# Refining a minibinder against a bacterial reverse transcriptase domain-containing protein

Our target was a bacterial reverse transcriptase domain-containing protein: MAEKIYDYFKTDPIILNGKFARYADDMWVQNRIEDKSRFEKLLDLYAAAAIIGFRKGVQLPDDRTSEDKRTIQLDQIAKGHYNRFYTIMQVILLLDDSRGLDVKEKVRMAFDTNSKSEKVYIENMELFHSYARGGIEYLHNRLVRRAVTVDDEFEYAKIANVMEFIKNPIVNDNFL

We began with this 74-residue minibinder: DLKEEIDEIFKRLEKEVEKARRAYQRSRRSAGSSGDSSTLERIIEKLLELIEEITDLLARVAYQYAASNVLKSL

Predicted structure:
């Protein structure tokens, strides 16, 4: 019997669907820097989003309600950031409380080789992606959402969002 | 620039995760040792502190992106 190997970030590409693709575009495309290395910057956003979503305790389901899509292919991950994503996965597996696992099981999830179990692979990848989606939406709301006031112009809304973010940095939310 | 700051803090994270992995491997070899559980607990606490530091760094990085975008729009 041939056994398949399921390796995090080496088996499936990273796919941003629906609103999450649009959130990423808002945060990246609105930067007027034209950059042919766009995938490296998107990888940085995705890694940051996973950490922030995890720290905030925000997990979101995928959005398949539209065909909007951004894909980061496996060769781009291997070229740029594989070790970073794997390290973040290990941290999340080690520290996550959302699945009711005890400490010994979390430590085994983080450090044992589970590459033969498709079920474990799918569940752990979804755990990672659910936090990354949470972080993407959190960042979009804090950095891009318009401040809603009667007198604000669009540019003042962007300035207000930056000032609000300075006053309420991510760390001050006492989620944990 | 921003990428260099991100790379630096992730290198620190990688080092702490490797320490945890080694402590786990030692714990497996010493099956039944209660002292190893206390070692892993201390490393987990340090990882939580690093997550706070990374989140602070990422907040500063996000602020710099937002400020840059506003200035270019003006």
């Amino acid at each position: 019997m041939a056994e398949k190997i399921y390796d995090y970030f080496k088996t499936d590409p990273i796919i941003l669907n629906g609103k999450f693709a649009r959130y990423a575009d808002d945060m990246w495309v609105q930067n007027r820097i034209e950059d042919k290395s766009r995938f490296e910057k998107l990888l940085d956003l995705y890694a940051a989003a996973a950490i922030i979503g995890f720290r905030k305790g925000v997990q979101l389901p995928d959005d398949r309600t539209s065909e909007d899509k951004r894909t980061i292919q496996l060769d781009q991950i291997a070229k740029g950031h594989y070790n970073r994503f794997y390290t973040i996965m290990q941290v999340i597996l080690l520290l996550d409380d959302s699945r009711g696992l005890d400490v010994k099981e979390k430590v085994r999830m983080a450090f044992d080789t589970n590459s033969k179990s498709e079920k474990v692979y799918i569940e752990n990848m979804e755990l990672f992606h659910s936090y990354a989606r949470g972080g993407i939406e959190y960042l979009h709301n804090r950095l891009v959402r318009r401040a809603v006031t009667v007198d604000d112009e669009f540019e003042y809304a962007k300035i207000a969002n930056v000032m609000e973010f300075i006053k309420n940095p991510i760390v001050n939310d006492n989620f944990l | 620039d921003l990428k260099e700051e991100i790379d630096e803090i992730f290198k620190r994270l990688e080092k702490e995760v490797e320490k945890a992995r080694r402590a786990y491997q030692r714990s497996r070899r010493s099956a039944g040792s209660s002292g190893d559980s206390s070692t892993l607990e201390r490393i987990i606490e340090k990882l939580l502190e690093l997550i706070e530091e990374i989140t602070d760094l990422l907040a500063r990085v996000a602020y710099q992106y937002a400020a840059s975008n506003v200035l270019k729009s003006l």

The site was mostly helical. The binder's first helix ran from target Arg84, past Thr87 and Val91, to Phe111 and Asp112. Its second helix crossed target Leu95, Arg55 and Ile51 toward Phe165, Trp28 and Lys158. All structures and binding effects here were computed, and experiments might tell a different story. Each round made substitutions in the incumbent, the best design so far.

## 1. Val17→Arg/Thr55→Val

Predicted affinity after Val17→Arg/Thr55→Val was reduced. Arg17 added hydrogen bonds to target Thr87 and Gln90, where valine had simply packed, while Val55 leaned on target Arg55 instead of Ile170 and Val171. Partly burying a charge or giving up that packing could have been the cost.

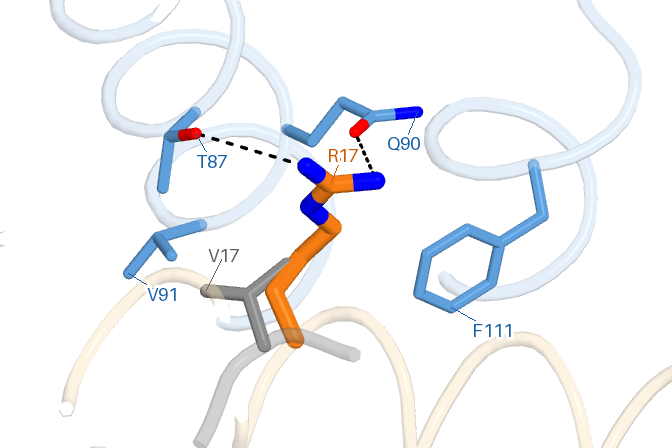
Val17→Arg is shown with the old side chain gray, the new one orange, and target Thr87, Gln90, Val91 and Phe111 blue. Only one of the repeated predictions is pictured each time, with dashes for its possible hydrogen bonds; only those that persist from model to model count as bonds in the text.

## 2. Tyr65→Phe/Asn69→Gln

Following Tyr65→Phe/Asn69→Gln, the modelled complex showed essentially unchanged binding, so the starting design stayed. Phe65 kept tyrosine's contact with target Trp28 and added Met27, suggesting the hydroxyl was dispensable. Position 69 went from grazing the target to making no lasting contact.

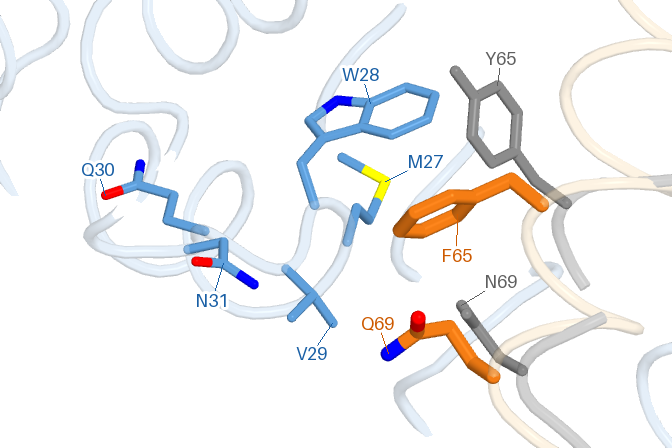
Tyr65→Phe/Asn69→Gln appears beside target Met27 through Asn31.

## 3. Tyr63→Lys/Asn69→Val

Our model estimated that Tyr63→Lys/Asn69→Val diminished binding. Tyr63 had covered target Val162 and Ile166; lysine kept only Ile166, adding a hydrogen bond to its backbone. With position 69 hardly engaged before or after, losing a ring over this hydrophobic patch seemed the likelier cause.

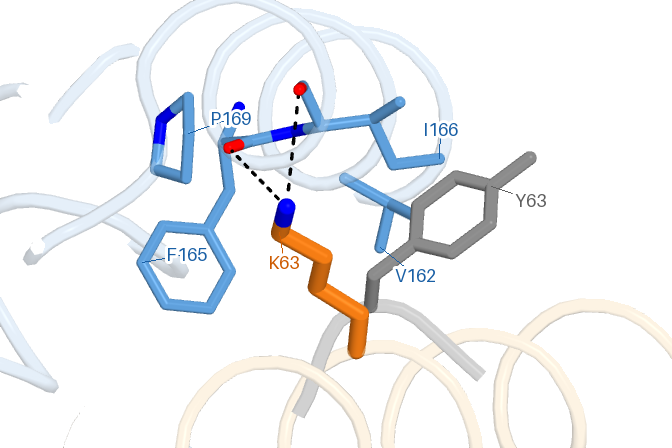
Tyr63→Lys is drawn with target Val162, Phe165 and Ile166.

## 4. Tyr65→Ile

As for Tyr65→Ile, predicted binding was largely unaffected, and the incumbent stood. Isoleucine let go of target Trp28, which implied that this aromatic contact had contributed little.

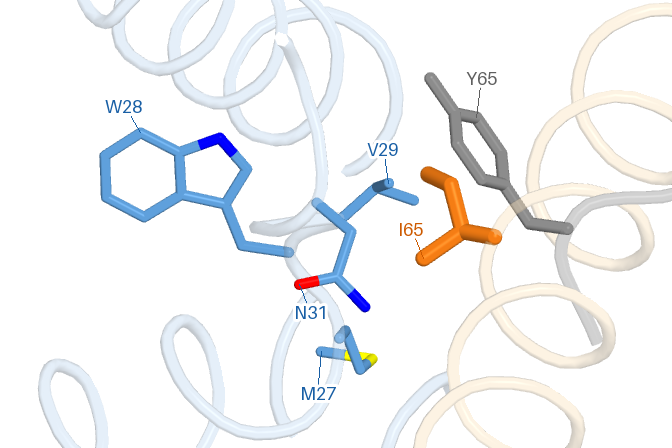
Tyr65→Ile is shown near target Met27, Trp28 and Val29.

## 5. Arg21→Ile/Lys72→Met

Computed affinity after Arg21→Ile/Lys72→Met was sharply reduced. Ile21 still met target Phe111, as arginine had, but binder Val17 and Ala20 both lost that ring. Met72 gave up only a glancing contact with target Asn31. A shift of the first helix was a plausible explanation, though neither substitution was tested alone.

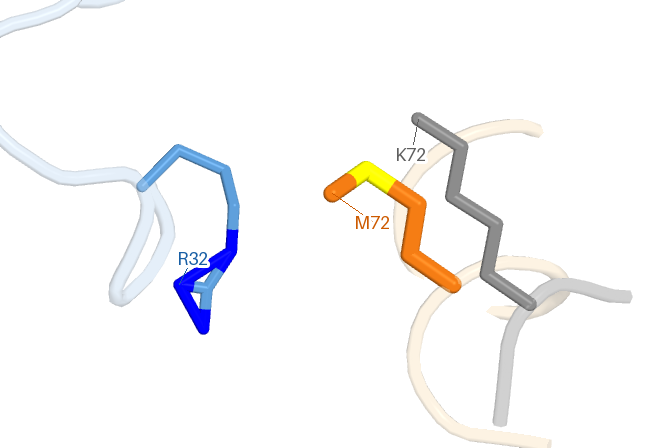
Lys72→Met appears near target Arg32, with the old binder overlaid on the new pose.

## 6. Tyr65→Arg/Lys72→Glu

Following Tyr65→Arg/Lys72→Glu, the complex showed about the same predicted binding, and neither substitution was kept. Arg65 rested against target Trp28 in tyrosine's place, and Glu72 found no steady partner. Both positions appeared tolerant of a change in charge.

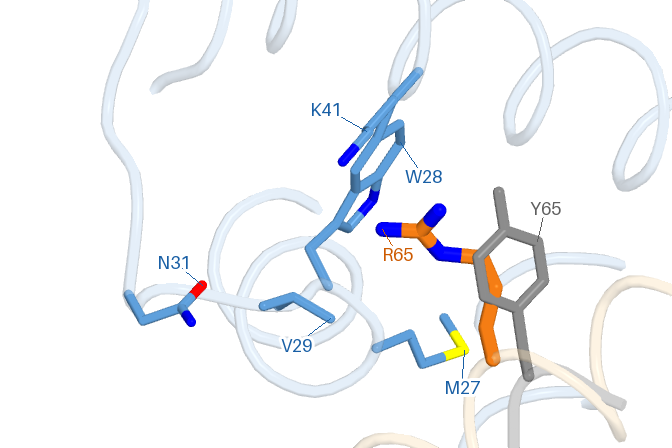
Tyr65→Arg is drawn with target Met27, Trp28 and Lys41.

## 7. Lys72→Tyr

Our model estimated that Lys72→Tyr did not appreciably change binding, leaving the incumbent in place. Lysine had brushed target Asn31, and tyrosine only skimmed Gln30 and Asn31, probably too lightly to matter.

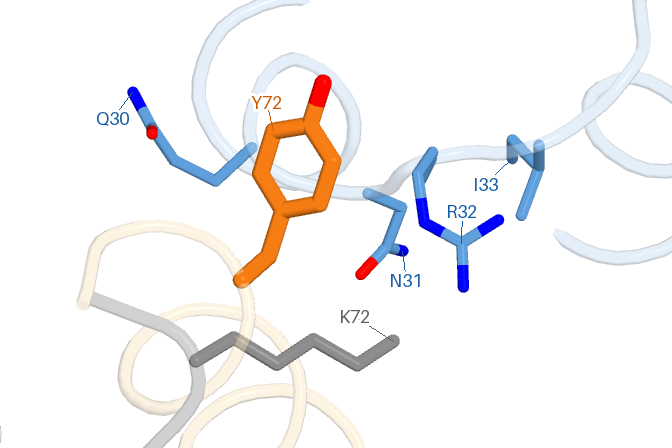
Lys72→Tyr is shown beside target Gln30 through Ile33.

## 8. Ile6→Gln/Ala62→Pro

With Ile6→Gln/Ala62→Pro, predicted binding suffered. Position 6 stayed on the fringe near target Arg84, while position 62 traded target Phe165 for Leu143. Proline cannot donate a helical backbone hydrogen bond, so it may have distorted the second helix; further along, binder Val70 lost target Lys158.

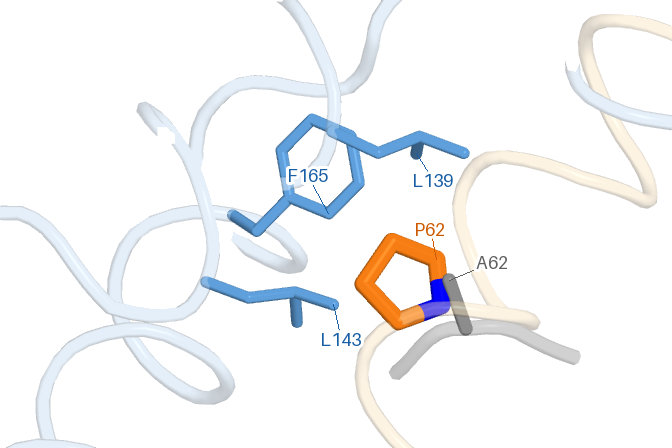
Ala62→Pro appears among target Leu139, Leu143 and Phe165.

## 9. Phe10→Leu/Ile51→Ala

Expected affinity after Phe10→Leu/Ile51→Ala was greatly reduced, and the binder could not be placed reliably. Binder Phe10 had nestled against target Ile51, Arg84 and Ile88, while the binder's own Ile51 met target Arg55 and Val91. Shrinking both probably removed too much hydrophobic bulk from the middle of the interface.

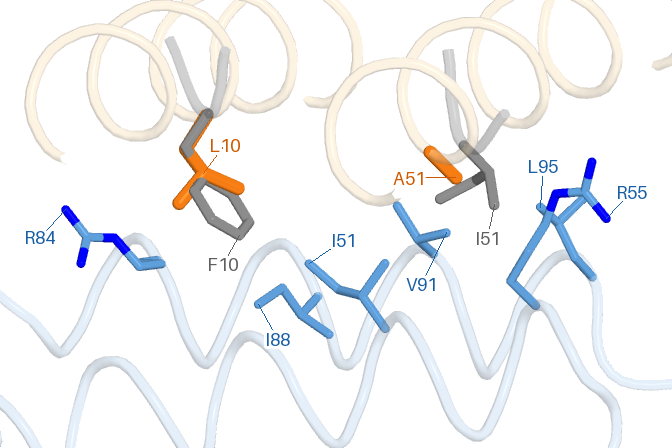
Phe10→Leu/Ile51→Ala is drawn with target Ile51, Arg55, Arg84, Ile88 and Val91.

## 10. Ala20→Tyr

Following Ala20→Tyr, the modelled complex showed impaired binding. Alanine had touched target Phe111, and tyrosine reached Leu94 and Val107 as well. However, binder Tyr24 lost its hold on target Phe111, suggesting that the new ring crowded out a useful neighbour.

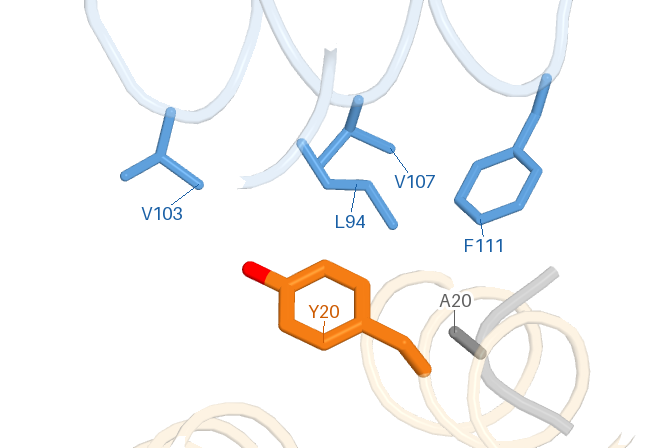
Ala20→Tyr is shown with target Leu94, Val107 and Phe111.

## 11. Leu48→Arg/Ala66→Met

Our model estimated that Leu48→Arg/Ala66→Met boosted binding, and this design became the incumbent. Both old side chains had only grazed the target. Met66 now reached target Met27 and Leu143, hydrophobic partners suited to its flexible chain, while Arg48 lay against target Leu95 despite the like charge of target Lys106 nearby. Binder Leu47 also gained target Leu95, and binder Leu13 eased away from target Thr87 and Val91. Longer reach may have helped at either substituted position.

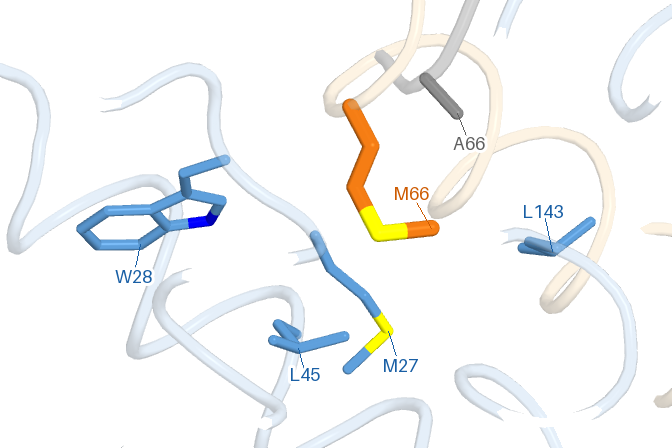
Ala66→Met appears with target Met27, Trp28 and Leu143, with the old binder overlaid on the new pose.

## 12. Phe10→Leu/Leu13→Val

In the case of Phe10→Leu/Leu13→Val, computed binding was much the same, and the pair was not adopted. Leu10 kept target Arg84 but lost Ile88, while position 13 remained marginal. That cast suspicion on Ile51→Ala in round 9, although the incumbent had since changed.

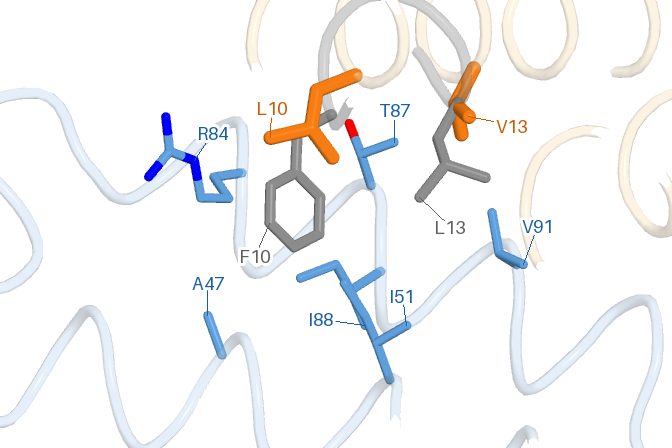
Phe10→Leu/Leu13→Val is drawn with target Arg84, Thr87, Ile88 and Val91.

## 13. Phe10→Asn/Val17→Phe

Predicted affinity after Phe10→Asn/Val17→Phe fell steeply, and no trustworthy bound arrangement emerged. Polar asparagine may have been a poor replacement for a ring against target Arg84 and Ile88, or phenylalanine too large for valine's place by target Gln90 and Phe111.

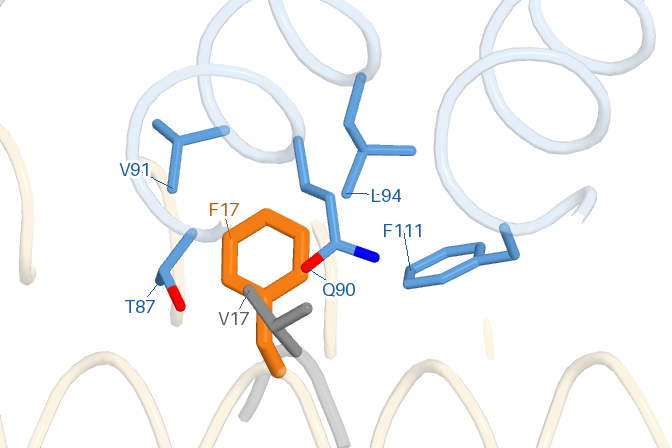
Val17→Phe is shown among target Thr87, Gln90, Val91 and Phe111.

## 14. Leu13→Tyr/Ala67→Ile

Following Leu13→Tyr/Ala67→Ile, the modelled complex showed severely impaired binding. Yet faint contacts had become firm ones, with Tyr13 against target Thr87 and Val91, and Ile67 against target Val162. The contacts did not explain this loss.

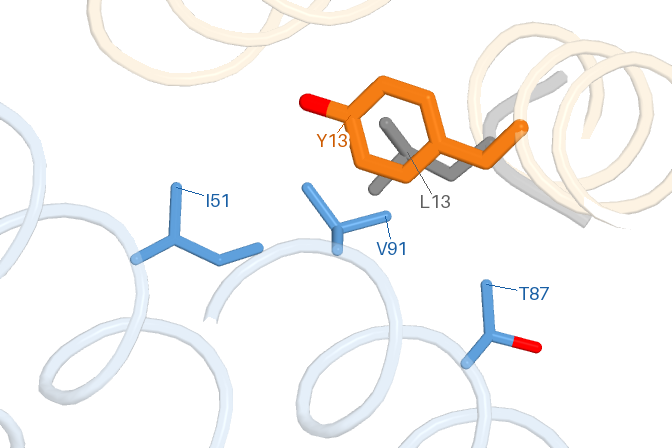
Leu13→Tyr appears beside target Ile51, Thr87 and Val91.

## 15. Arg48→Phe

Our model estimated that Arg48→Phe diminished binding. Phenylalanine kept target Leu95 and removed the like charge near target Lys106, so the contacts offered no clear reason. Perhaps a flexible chain with a water-friendly tip suited this spot better than a rigid ring.

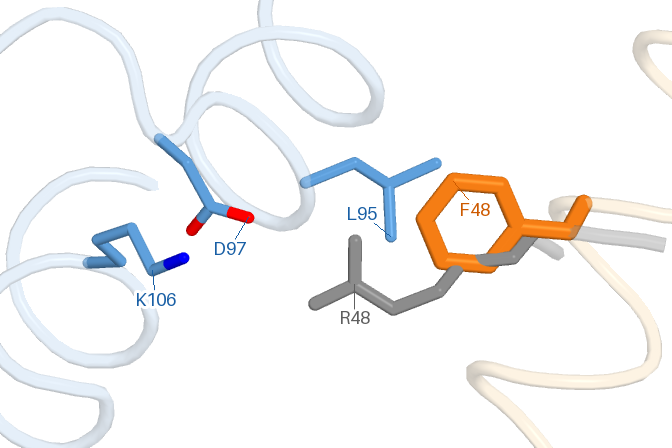
Arg48→Phe is drawn with target Leu95, Asp97 and Lys106.

## 16. Ala59→Gly

With Ala59→Gly, predicted binding improved, giving a new incumbent. Alanine had pressed against target Phe165 and Ile170, which glycine scarcely reached. Glycine usually destabilizes a helix, but removing the methyl group may have eased a tight fit; the contacts alone did not account for the gain.

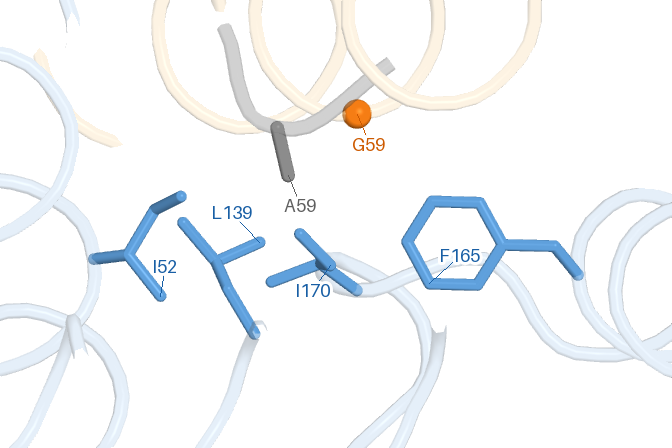
Ala59→Gly is shown with target Ile52, Phe165 and Ile170.

## 17. Ala20→Ile/Glu41→Ala

Computed affinity after Ala20→Ile/Glu41→Ala was reduced. Ile20 kept target Phe111 and added Leu94, while Ala41 lost a faint contact with target Val103. As in round 10, bulk at position 20 seemed unwelcome, although here its effect was not isolated.

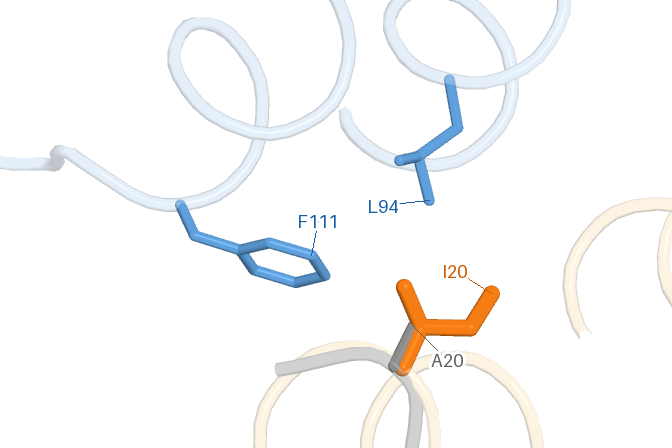
Ala20→Ile appears beside target Leu94 and Phe111.

## What this target wanted from a binder

The best design carried Leu48→Arg/Ala59→Gly/Ala66→Met and was predicted to bind better than the start, with a confidently modelled interface: DLKEEIDEIFKRLEKEVEKARRAYQRSRRSAGSSGDSSTLERIIEKLRELIEEITDLLGRVAYQYMASNVLKSL

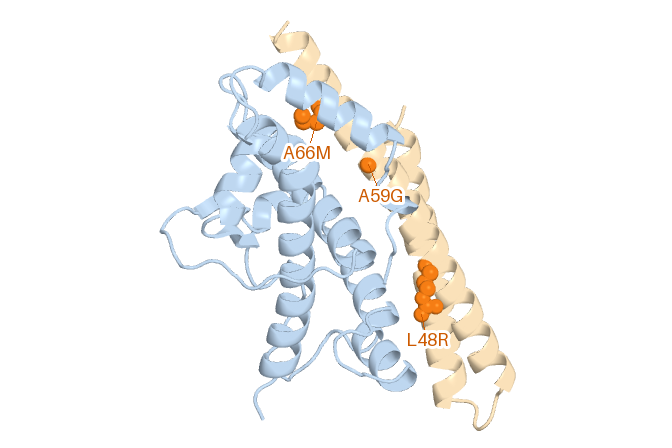
The final complex is shown with the target pale blue, the binder pale orange and the substituted side chains as orange spheres.

The predictions favored a hydrophobic centre, with binder Phe10, Ile54 and Leu58 around target Ile51, and binder Ile51 against target Arg55 and Val91. Leucine also appeared adequate at position 10. Binder Val17, Ala20, Arg21 and Tyr24 surrounded target Phe111, where compact side chains at 17 and 20 fared best. Salt bridges joined binder Asp7, Arg28 and Glu52 to target Arg84, Asp112 and Arg55, respectively, though no round tested them.

Along the second helix, the predictions favored arginine over phenylalanine at 48 and glycine over alanine at 59. Paired substitutions also pointed to an aromatic ring at 63 and a long hydrophobic chain at 66, reaching target Leu143. Positions 65, 69 and 72 seemed to matter less.

The changes to avoid, on this computed and often paired evidence, were enlarging binder residues 17 or 20, enlarging 13 and 67 together, shrinking 10 and 51 together, and placing asparagine at 10, isoleucine at 21 or proline at 62. Extra contacts often came with weaker predicted binding, so fitting the available space appeared to count for more than touching more of the target.